The target is small nuclear ribonucleoprotein Sm D2: MSTDPKIQELLTKPRNELTEYEIAQLEEHEFSAGPLSILQTAVRSHTQVLISIRNNRKLLARVKAFDRHCNMVLENVKEMWTETPRLANGKKGRPVNKDRFISKMFLRGDSVILVLLS

The starting design is a 68-residue minibinder: SNYSEVTYEELEELLKEAEEKEEEKDSPDEKRILEDQRSGLEYIKKNKASQRILRALKEFIEWVLSQL

In silico complex, binder last:
């Protein structure tokens, strides 16, 4: 889909010279058809997302808000991971799935590996 | 108003208030939440975050205050 000439004009400006209205126009374009459309869909439809983050943890959560850097404000987060305990003989035991609930969470975008609609 | 801008100074003041109340109450769950929110605020100060994120973060801090 070709880029709207209005959007192309806005992209030529430094972001600090854009008004809040112009930023909203750019974000609507970027989030409706671009790689972050998954997050916009989830916010609008109130569906959960599954987020893989760098410390081998996964988050199942509702996205309240996000931005173009993948910073996210999350609600009702189920954080999930697996631990492998060491036995008394030094060998690995059976992996154990762990989780915890986090009611409100800010997630830095630099921690995000992958986002899937759940 | 619906479109008033949220400033970093406003968020800092709110977060400090929540941190002080949590310290008095010694609430482990809220302490963890506030530590994450502090880390997030410091991170986005280094980037120009959109008002979408700032408003949502404000709502989260206000929610934590209501729990304390």
């Amino acid at each position: 889909m070709s880029t709207d000439p209005k959007i192309q004009e806005l992209l030529t400006k430094p972001r600090n010279e854009l008004t809040e209205y112009e930023i909203a126009q750019l974000e609507e374009h970027e989030f409706s058809a671009g790689p972050l459309s998954i997050l916009q869909t989830a916010v609008r439809s109130h569906t959960q997302v599954l987020i893989s983050i760098r410390n081998n943890r996964k988050l199942l959560a509702r996205v309240k808000a996000f931005d173009r850097h993948c910073n996210m404000v999350l609600e009702n987060v189920k954080e999930m991971w697996t631990e492998t305990p060491r036995l008394a003989n030094g060998k690995k035991g059976r992996p154990v799935n762990k989780d915890r609930f986090i009611s409100k969470m800010f997630l830095r975008g630099d921690s995000v590996i992958l986002v899937l609609l759940s | 108003s619906n479109y008033s801008e949220v400033t970093y100074e406003e968020l800092e003041e709110l977060l400090k208030e929540a941190e002080e109340k949590e310290e008095e109450k010694d609430s482990p769950d809220e302490k963890r939440i506030l530590e994450d929110q502090r880390s997030g605020l410091e991170y986005i100060k280094k980037n120009k975050a959109s008002q979408r994120i700032l408003r949502a973060l404000k709502e989260f801090i206000e929610w934590v205050l209501s729990q304390l």

The site spans target strands bearing Phe66, Val73 and Phe106, a loop with Arg68 and His69, and a helical stretch with Glu20, Glu27 and Phe31. All structures and binding effects here are computed from modelled interfaces, not measured. Each variant mutates the incumbent, the best binder so far, and its mutations carry forward only if it takes over.

Binder Gly40 grazes target Phe106. What follows from mutating glycine 40 to glutamine?

Prediction: The mutation is expected to hurt. The variant has no reliable modelled placement, so contacts cannot explain why.

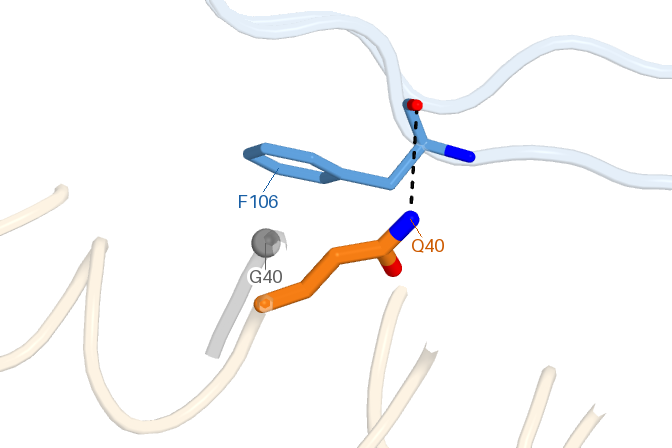
Glycine 40 to glutamine near target Phe106, with the old side chain gray, the new one orange and target residues blue. Here and below, any dashes link polar atoms that lie close in one sampled model; the discussion ignores those that don't recur across predictions.

What about lysine 48 to methionine, in a binder loop that brushes target Arg15 and Asn16?

Prediction: The modelled interaction gets weaker. How this variant sits is uncertain, as is the cause.

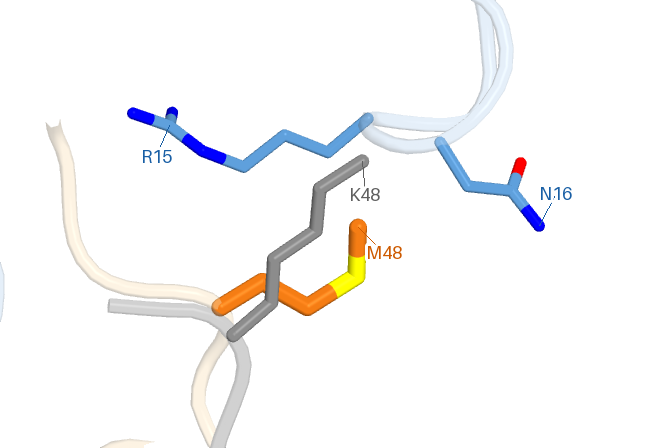
Lysine 48 to methionine, with target Arg15 and Asn16.

How does lysine 48 to tryptophan fare at that same lightly engaged position?

Prediction: It is predicted to be tolerated, and the incumbent stays. Tryptophan lies against target Arg15, Arg68 and His69, with a backbone hydrogen bond to His69. Added contacts need not bring an advantage.

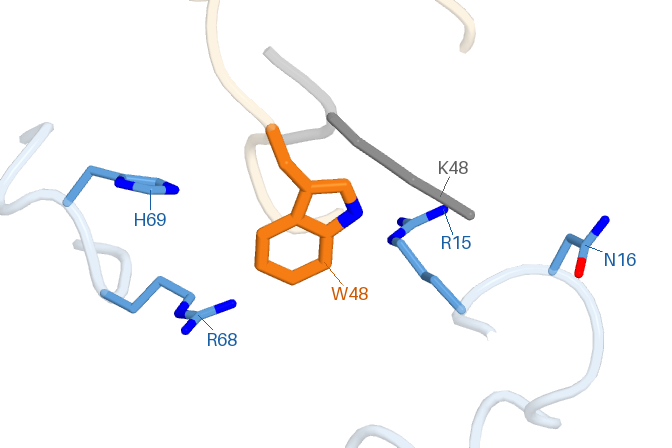
Lysine 48 to tryptophan, with target Arg15, Asn16, Arg68 and His69.

Back at the edge of target Phe106, what does glycine 40 to leucine do?

Prediction: It is expected to reduce affinity. No dependable arrangement emerges, and hydrophobicity alone seems insufficient here.

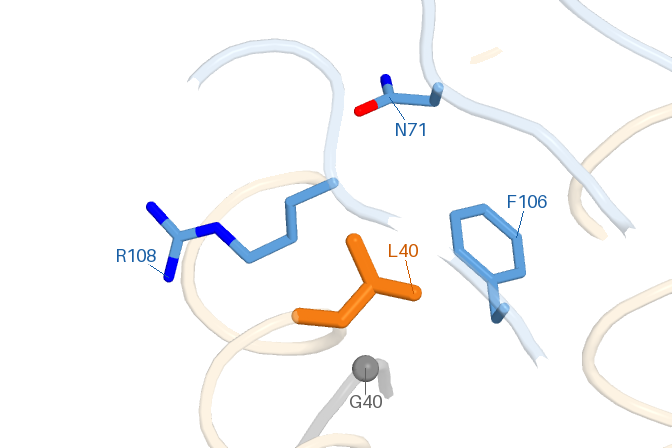
Glycine 40 to leucine, with target Asn71, Phe106 and Arg108.

Ile53, in the binder's third helix, nestles against target Ala65, Phe66, Asp67, Asn71, Met72 and Val73. What comes of isoleucine 53 to alanine?

Prediction: A predicted loss, with the docking left uncertain. A methyl group probably cannot fill the space isoleucine occupies.

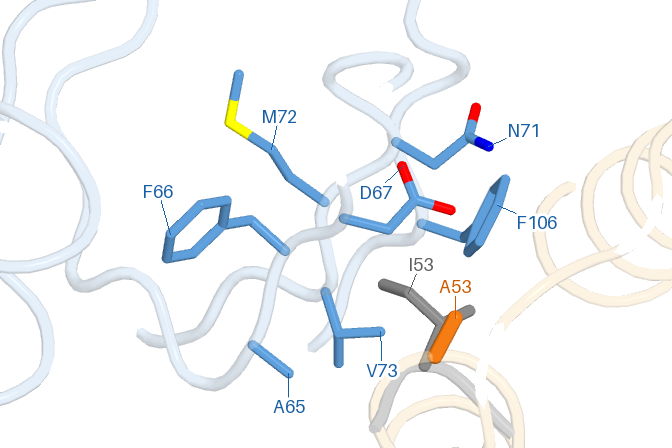
Isoleucine 53 to alanine, overlaid on the earlier pose, with target Phe66, Met72 and Val73.

Next door, binder Arg52 forms a salt bridge with target Glu27, rests on Phe31 and hydrogen-bonds to Gln40. What if we change arginine 52 to glutamate?

Prediction: This is predicted to be damaging. The geometry is unresolved, but reversing the charge plausibly turns attraction to target Glu27 into repulsion.

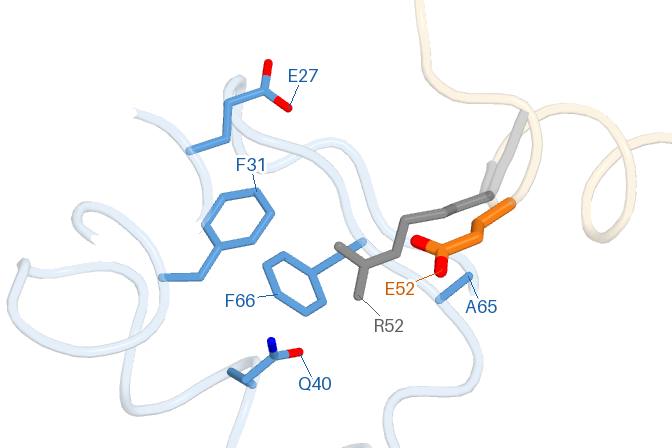
Arginine 52 to glutamate, with target Glu27, Phe31 and Gln40.

Further along that helix, binder Phe60 contacts target Val73, Leu74, Glu75, Lys104 and Met105. How does phenylalanine 60 to methionine compare?

Prediction: It is expected to help, and becomes the incumbent. Methionine meets target Lys104, Met105 and Phe106, while binder Asn47 gains contact with target His69. A flexible nonpolar chain may follow these strands better than a rigid ring.

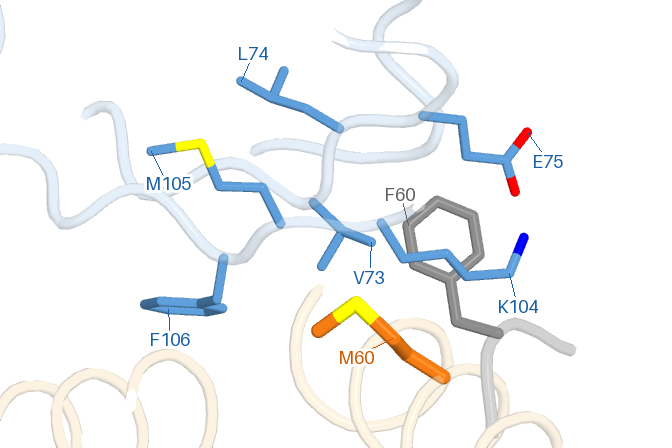
Phenylalanine 60 to methionine, with target Val73, Lys104, Met105 and Phe106.

Binder Ile53 now touches target Phe106 as well as its earlier partners. What is the effect of isoleucine 53 to asparagine?

Prediction: A large predicted loss, without a trustworthy placement. Burying a polar amide in this largely nonpolar patch is probably costly.

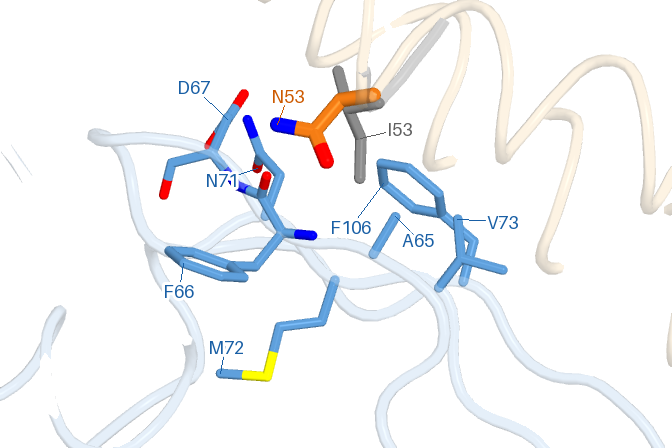
Isoleucine 53 to asparagine, overlaid on the earlier pose, with target Phe66, Val73 and Phe106.

Binder Arg52 still pairs with target Glu27 and leans on Phe31. How about arginine 52 to tyrosine?

Prediction: The modelled interaction weakens, and its geometry is unclear. A ring might suit target Phe31, but cannot replace the salt bridge.

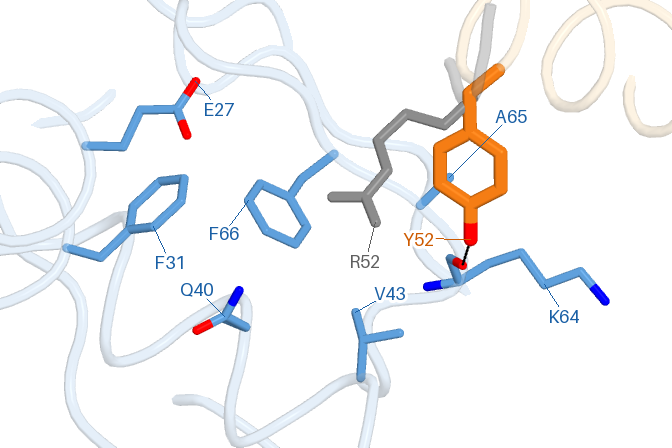
Arginine 52 to tyrosine, with target Glu27, Phe31 and Phe66.

With binder Met60 in place, what does isoleucine 53 to alanine do at the patch around target Phe66 and Val73?

Prediction: It is expected to hurt badly. No convincing complex results, and lost nonpolar packing is again the likely cause.

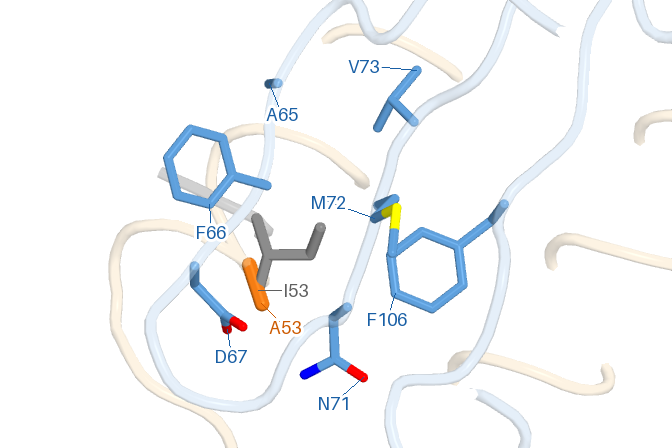
Isoleucine 53 to alanine, with target Phe66, Val73 and Phe106.

Binder Ile33, in the second helix, skims target Ser103 and Lys104, while binder Arg52 engages target Glu27 and Phe31. What happens with isoleucine 33 to lysine plus arginine 52 to methionine?

Prediction: The pair is expected to reduce affinity sharply, and the binding mode is uncertain. Losing the salt bridge may contribute, as may bringing lysine near target Lys104, but the effects cannot be separated.

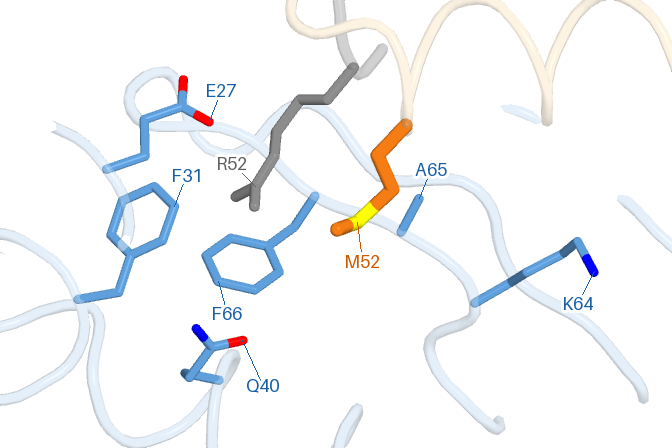
Arginine 52 to methionine, with target Glu27, Phe31 and Gln40.

Binder Arg32 lies against the like-charged target Arg100, and binder Ala56 against target Val73. What about arginine 32 to glutamine together with alanine 56 to tyrosine?

Prediction: The combination is predicted to be damaging, with no reliable structure to inspect. Crowding by tyrosine could outweigh any relief of repulsion, though neither mutation is tested alone.

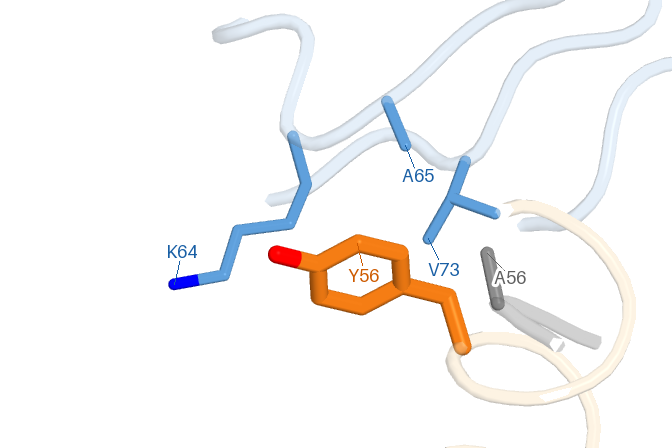
Alanine 56 to tyrosine, with target Lys64, Ala65 and Val73.

In the incumbent, Lys48 has no consistent target partner. What follows from lysine 48 to glycine?

Prediction: A predicted gain, which is carried forward. Glycine lightly touches target His69 and Asn71, and binder Ser50 gains a backbone hydrogen bond to target Asp67. Binder Tyr43 and Asn47 lose their respective contacts with target Asn71 and His69. Glycine's backbone freedom may let the loop settle more comfortably.

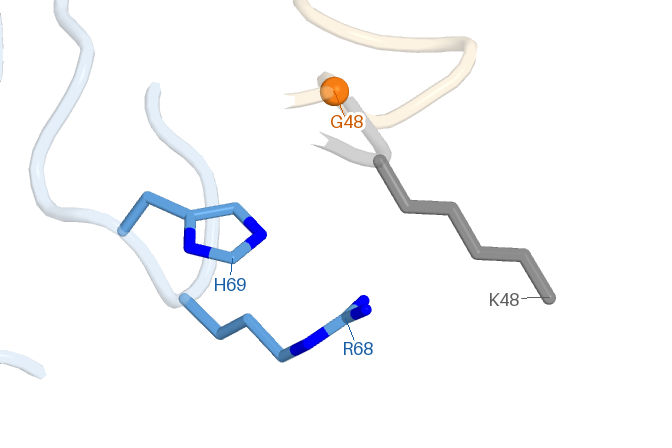
Lysine 48 to glycine, with target Arg68 and His69.

Binder Ser50 now sits against target Asp67, making that hydrogen bond. How does serine 50 to tyrosine fare?

Prediction: The modelled interaction gets much weaker. The placement is doubtful, but a bulky ring may push the loop away from the target.

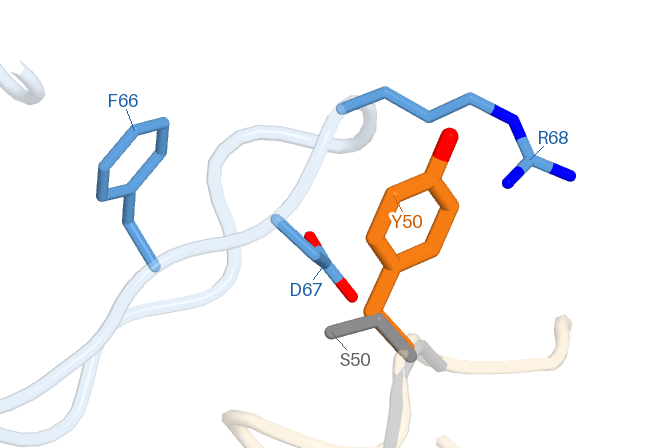
Serine 50 to tyrosine, overlaid on the earlier pose, with target Phe66, Asp67 and Arg68.

Leu57, in the binder's third helix, only just reaches target Val73. What does leucine 57 to valine do?

Prediction: It is predicted to be neutral and is not kept. Valine contacts target Phe106, while binder Ser50 loses its backbone bond to target Asp67, and the two changes may cancel.

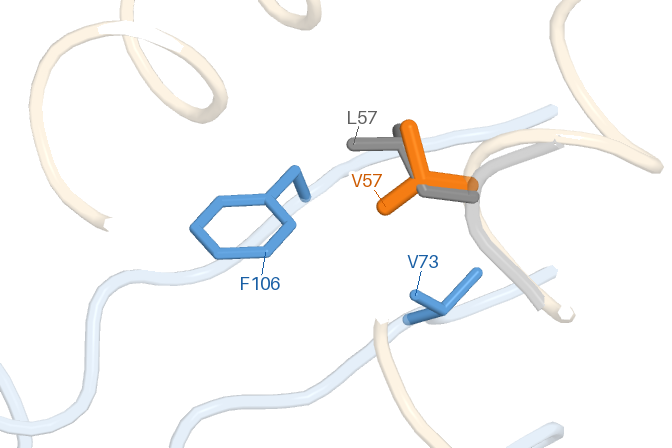
Leucine 57 to valine, with the old binder overlaid on the new pose beside target Val73 and Phe106.

Binder Gly40 still makes only glancing contact with target Phe106. What about glycine 40 to phenylalanine?

Prediction: It is predicted to be tolerated, leaving the incumbent in place. The ring meets target Asn71, Phe106, Leu107 and Arg108. Binder Gly48 and Arg52 gain hydrogen bonds, but binder Ile44 leaves target Phe106 and binder Ile53 leaves target Ala65, suggesting an even trade. Size alone seems not to explain the glutamine and leucine results, although those arise in an earlier incumbent.

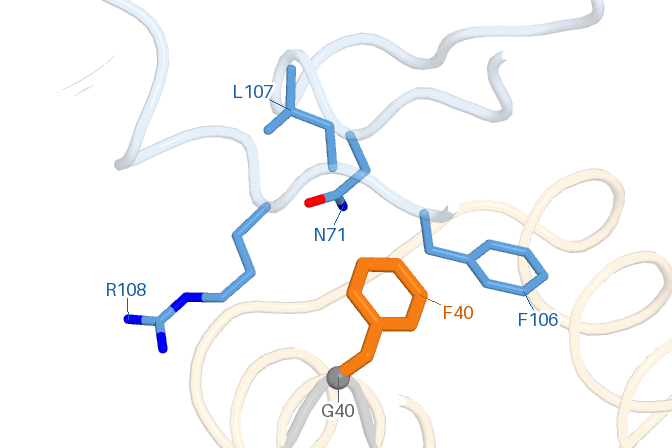
Glycine 40 to phenylalanine, with the old binder overlaid on the new pose beside target Asn71, Phe106, Leu107 and Arg108.

Asp36, in the binder's second helix, hydrogen-bonds to the backbone of target Phe106. What is the effect of aspartate 36 to asparagine?

Prediction: It is expected to enhance affinity greatly, making a new incumbent. Asparagine keeps a bond to that backbone and also presses against target Phe106. A neutral amide probably costs less to bury than a carboxylate, and it can donate hydrogen bonds as well as accept them.

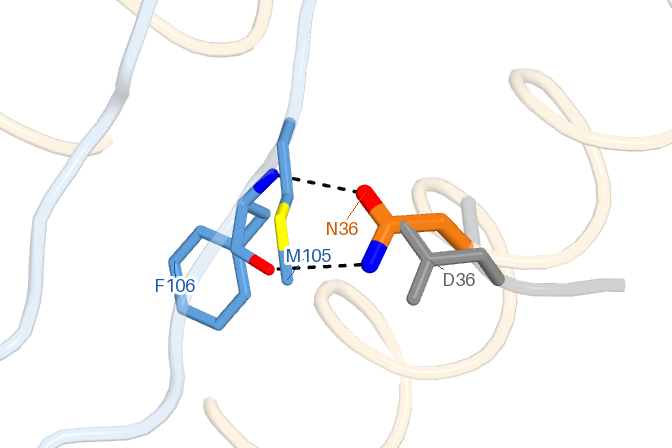
Aspartate 36 to asparagine, with target Met105 and Phe106.

Binder Glu5, a loop residue near target Glu20 in the starting design, now lacks a stable contact, while binder Trp63 rests on target Lys104. What comes of glutamate 5 to lysine with tryptophan 63 to aspartate?

Prediction: The pair is predicted to be advantageous, and both are kept. Lys5 contacts target Glu20, and Asp63 brushes target Lys64 and Lys104. Binder Tyr3 and Ile33 gain packing against target Ala24 and Lys104 respectively, and binder Ser50 hydrogen-bonds to target Arg68. Better charge matching is plausible at both mutated positions, but neither can be credited alone.

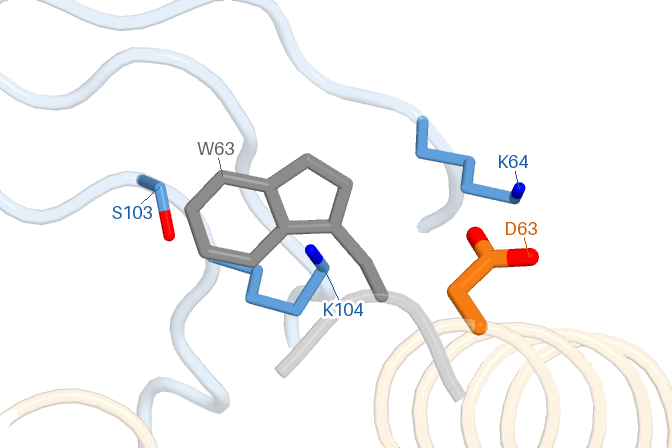
Tryptophan 63 to aspartate, with target Lys64, Ser103 and Lys104.

The best design overall, a large predicted gain over the start, carries Lys5, Asn36, Gly48, Met60 and Asp63: SNYSKVTYEELEELLKEAEEKEEEKDSPDEKRILENQRSGLEYIKKNGASQRILRALKEMIEDVLSQL

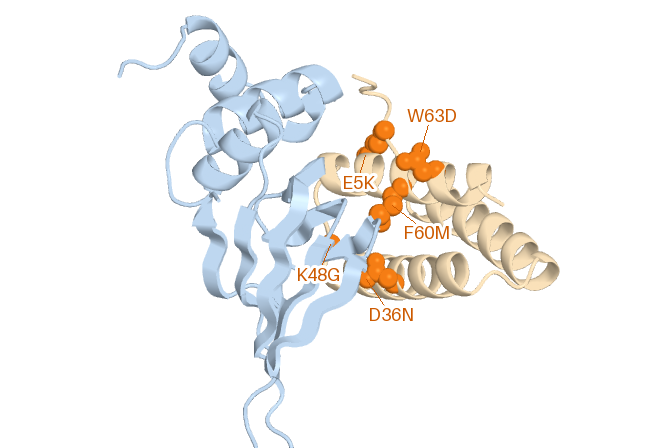
The final complex, with the target pale blue, the binder pale orange and side chains that differ from the start as orange spheres.

For this target, the predictions favor a nonpolar core against the strands: isoleucine at binder position 53 beside target Phe66 and Met72, and flexible methionine at 60 beside target Met105 and Phe106. Around it, they favor arginine at 52 to pair with target Glu27, a neutral amide at 36 against the backbone of target Phe106, and a binder loop with glycine at 48 and serine at 50. Lysine at 5 and aspartate at 63 are supported only as a pair.

They argue against shrinking binder Ile53 or making it polar, removing the positive charge at 52, and placing tyrosine at 50, methionine at 48, or glutamine or leucine at 40. Bulk at 56 is suspect, though tested only alongside another mutation. Large rings at 40 or 48 add contacts without a predicted gain, so suitable chemistry appears to matter more than extra contact.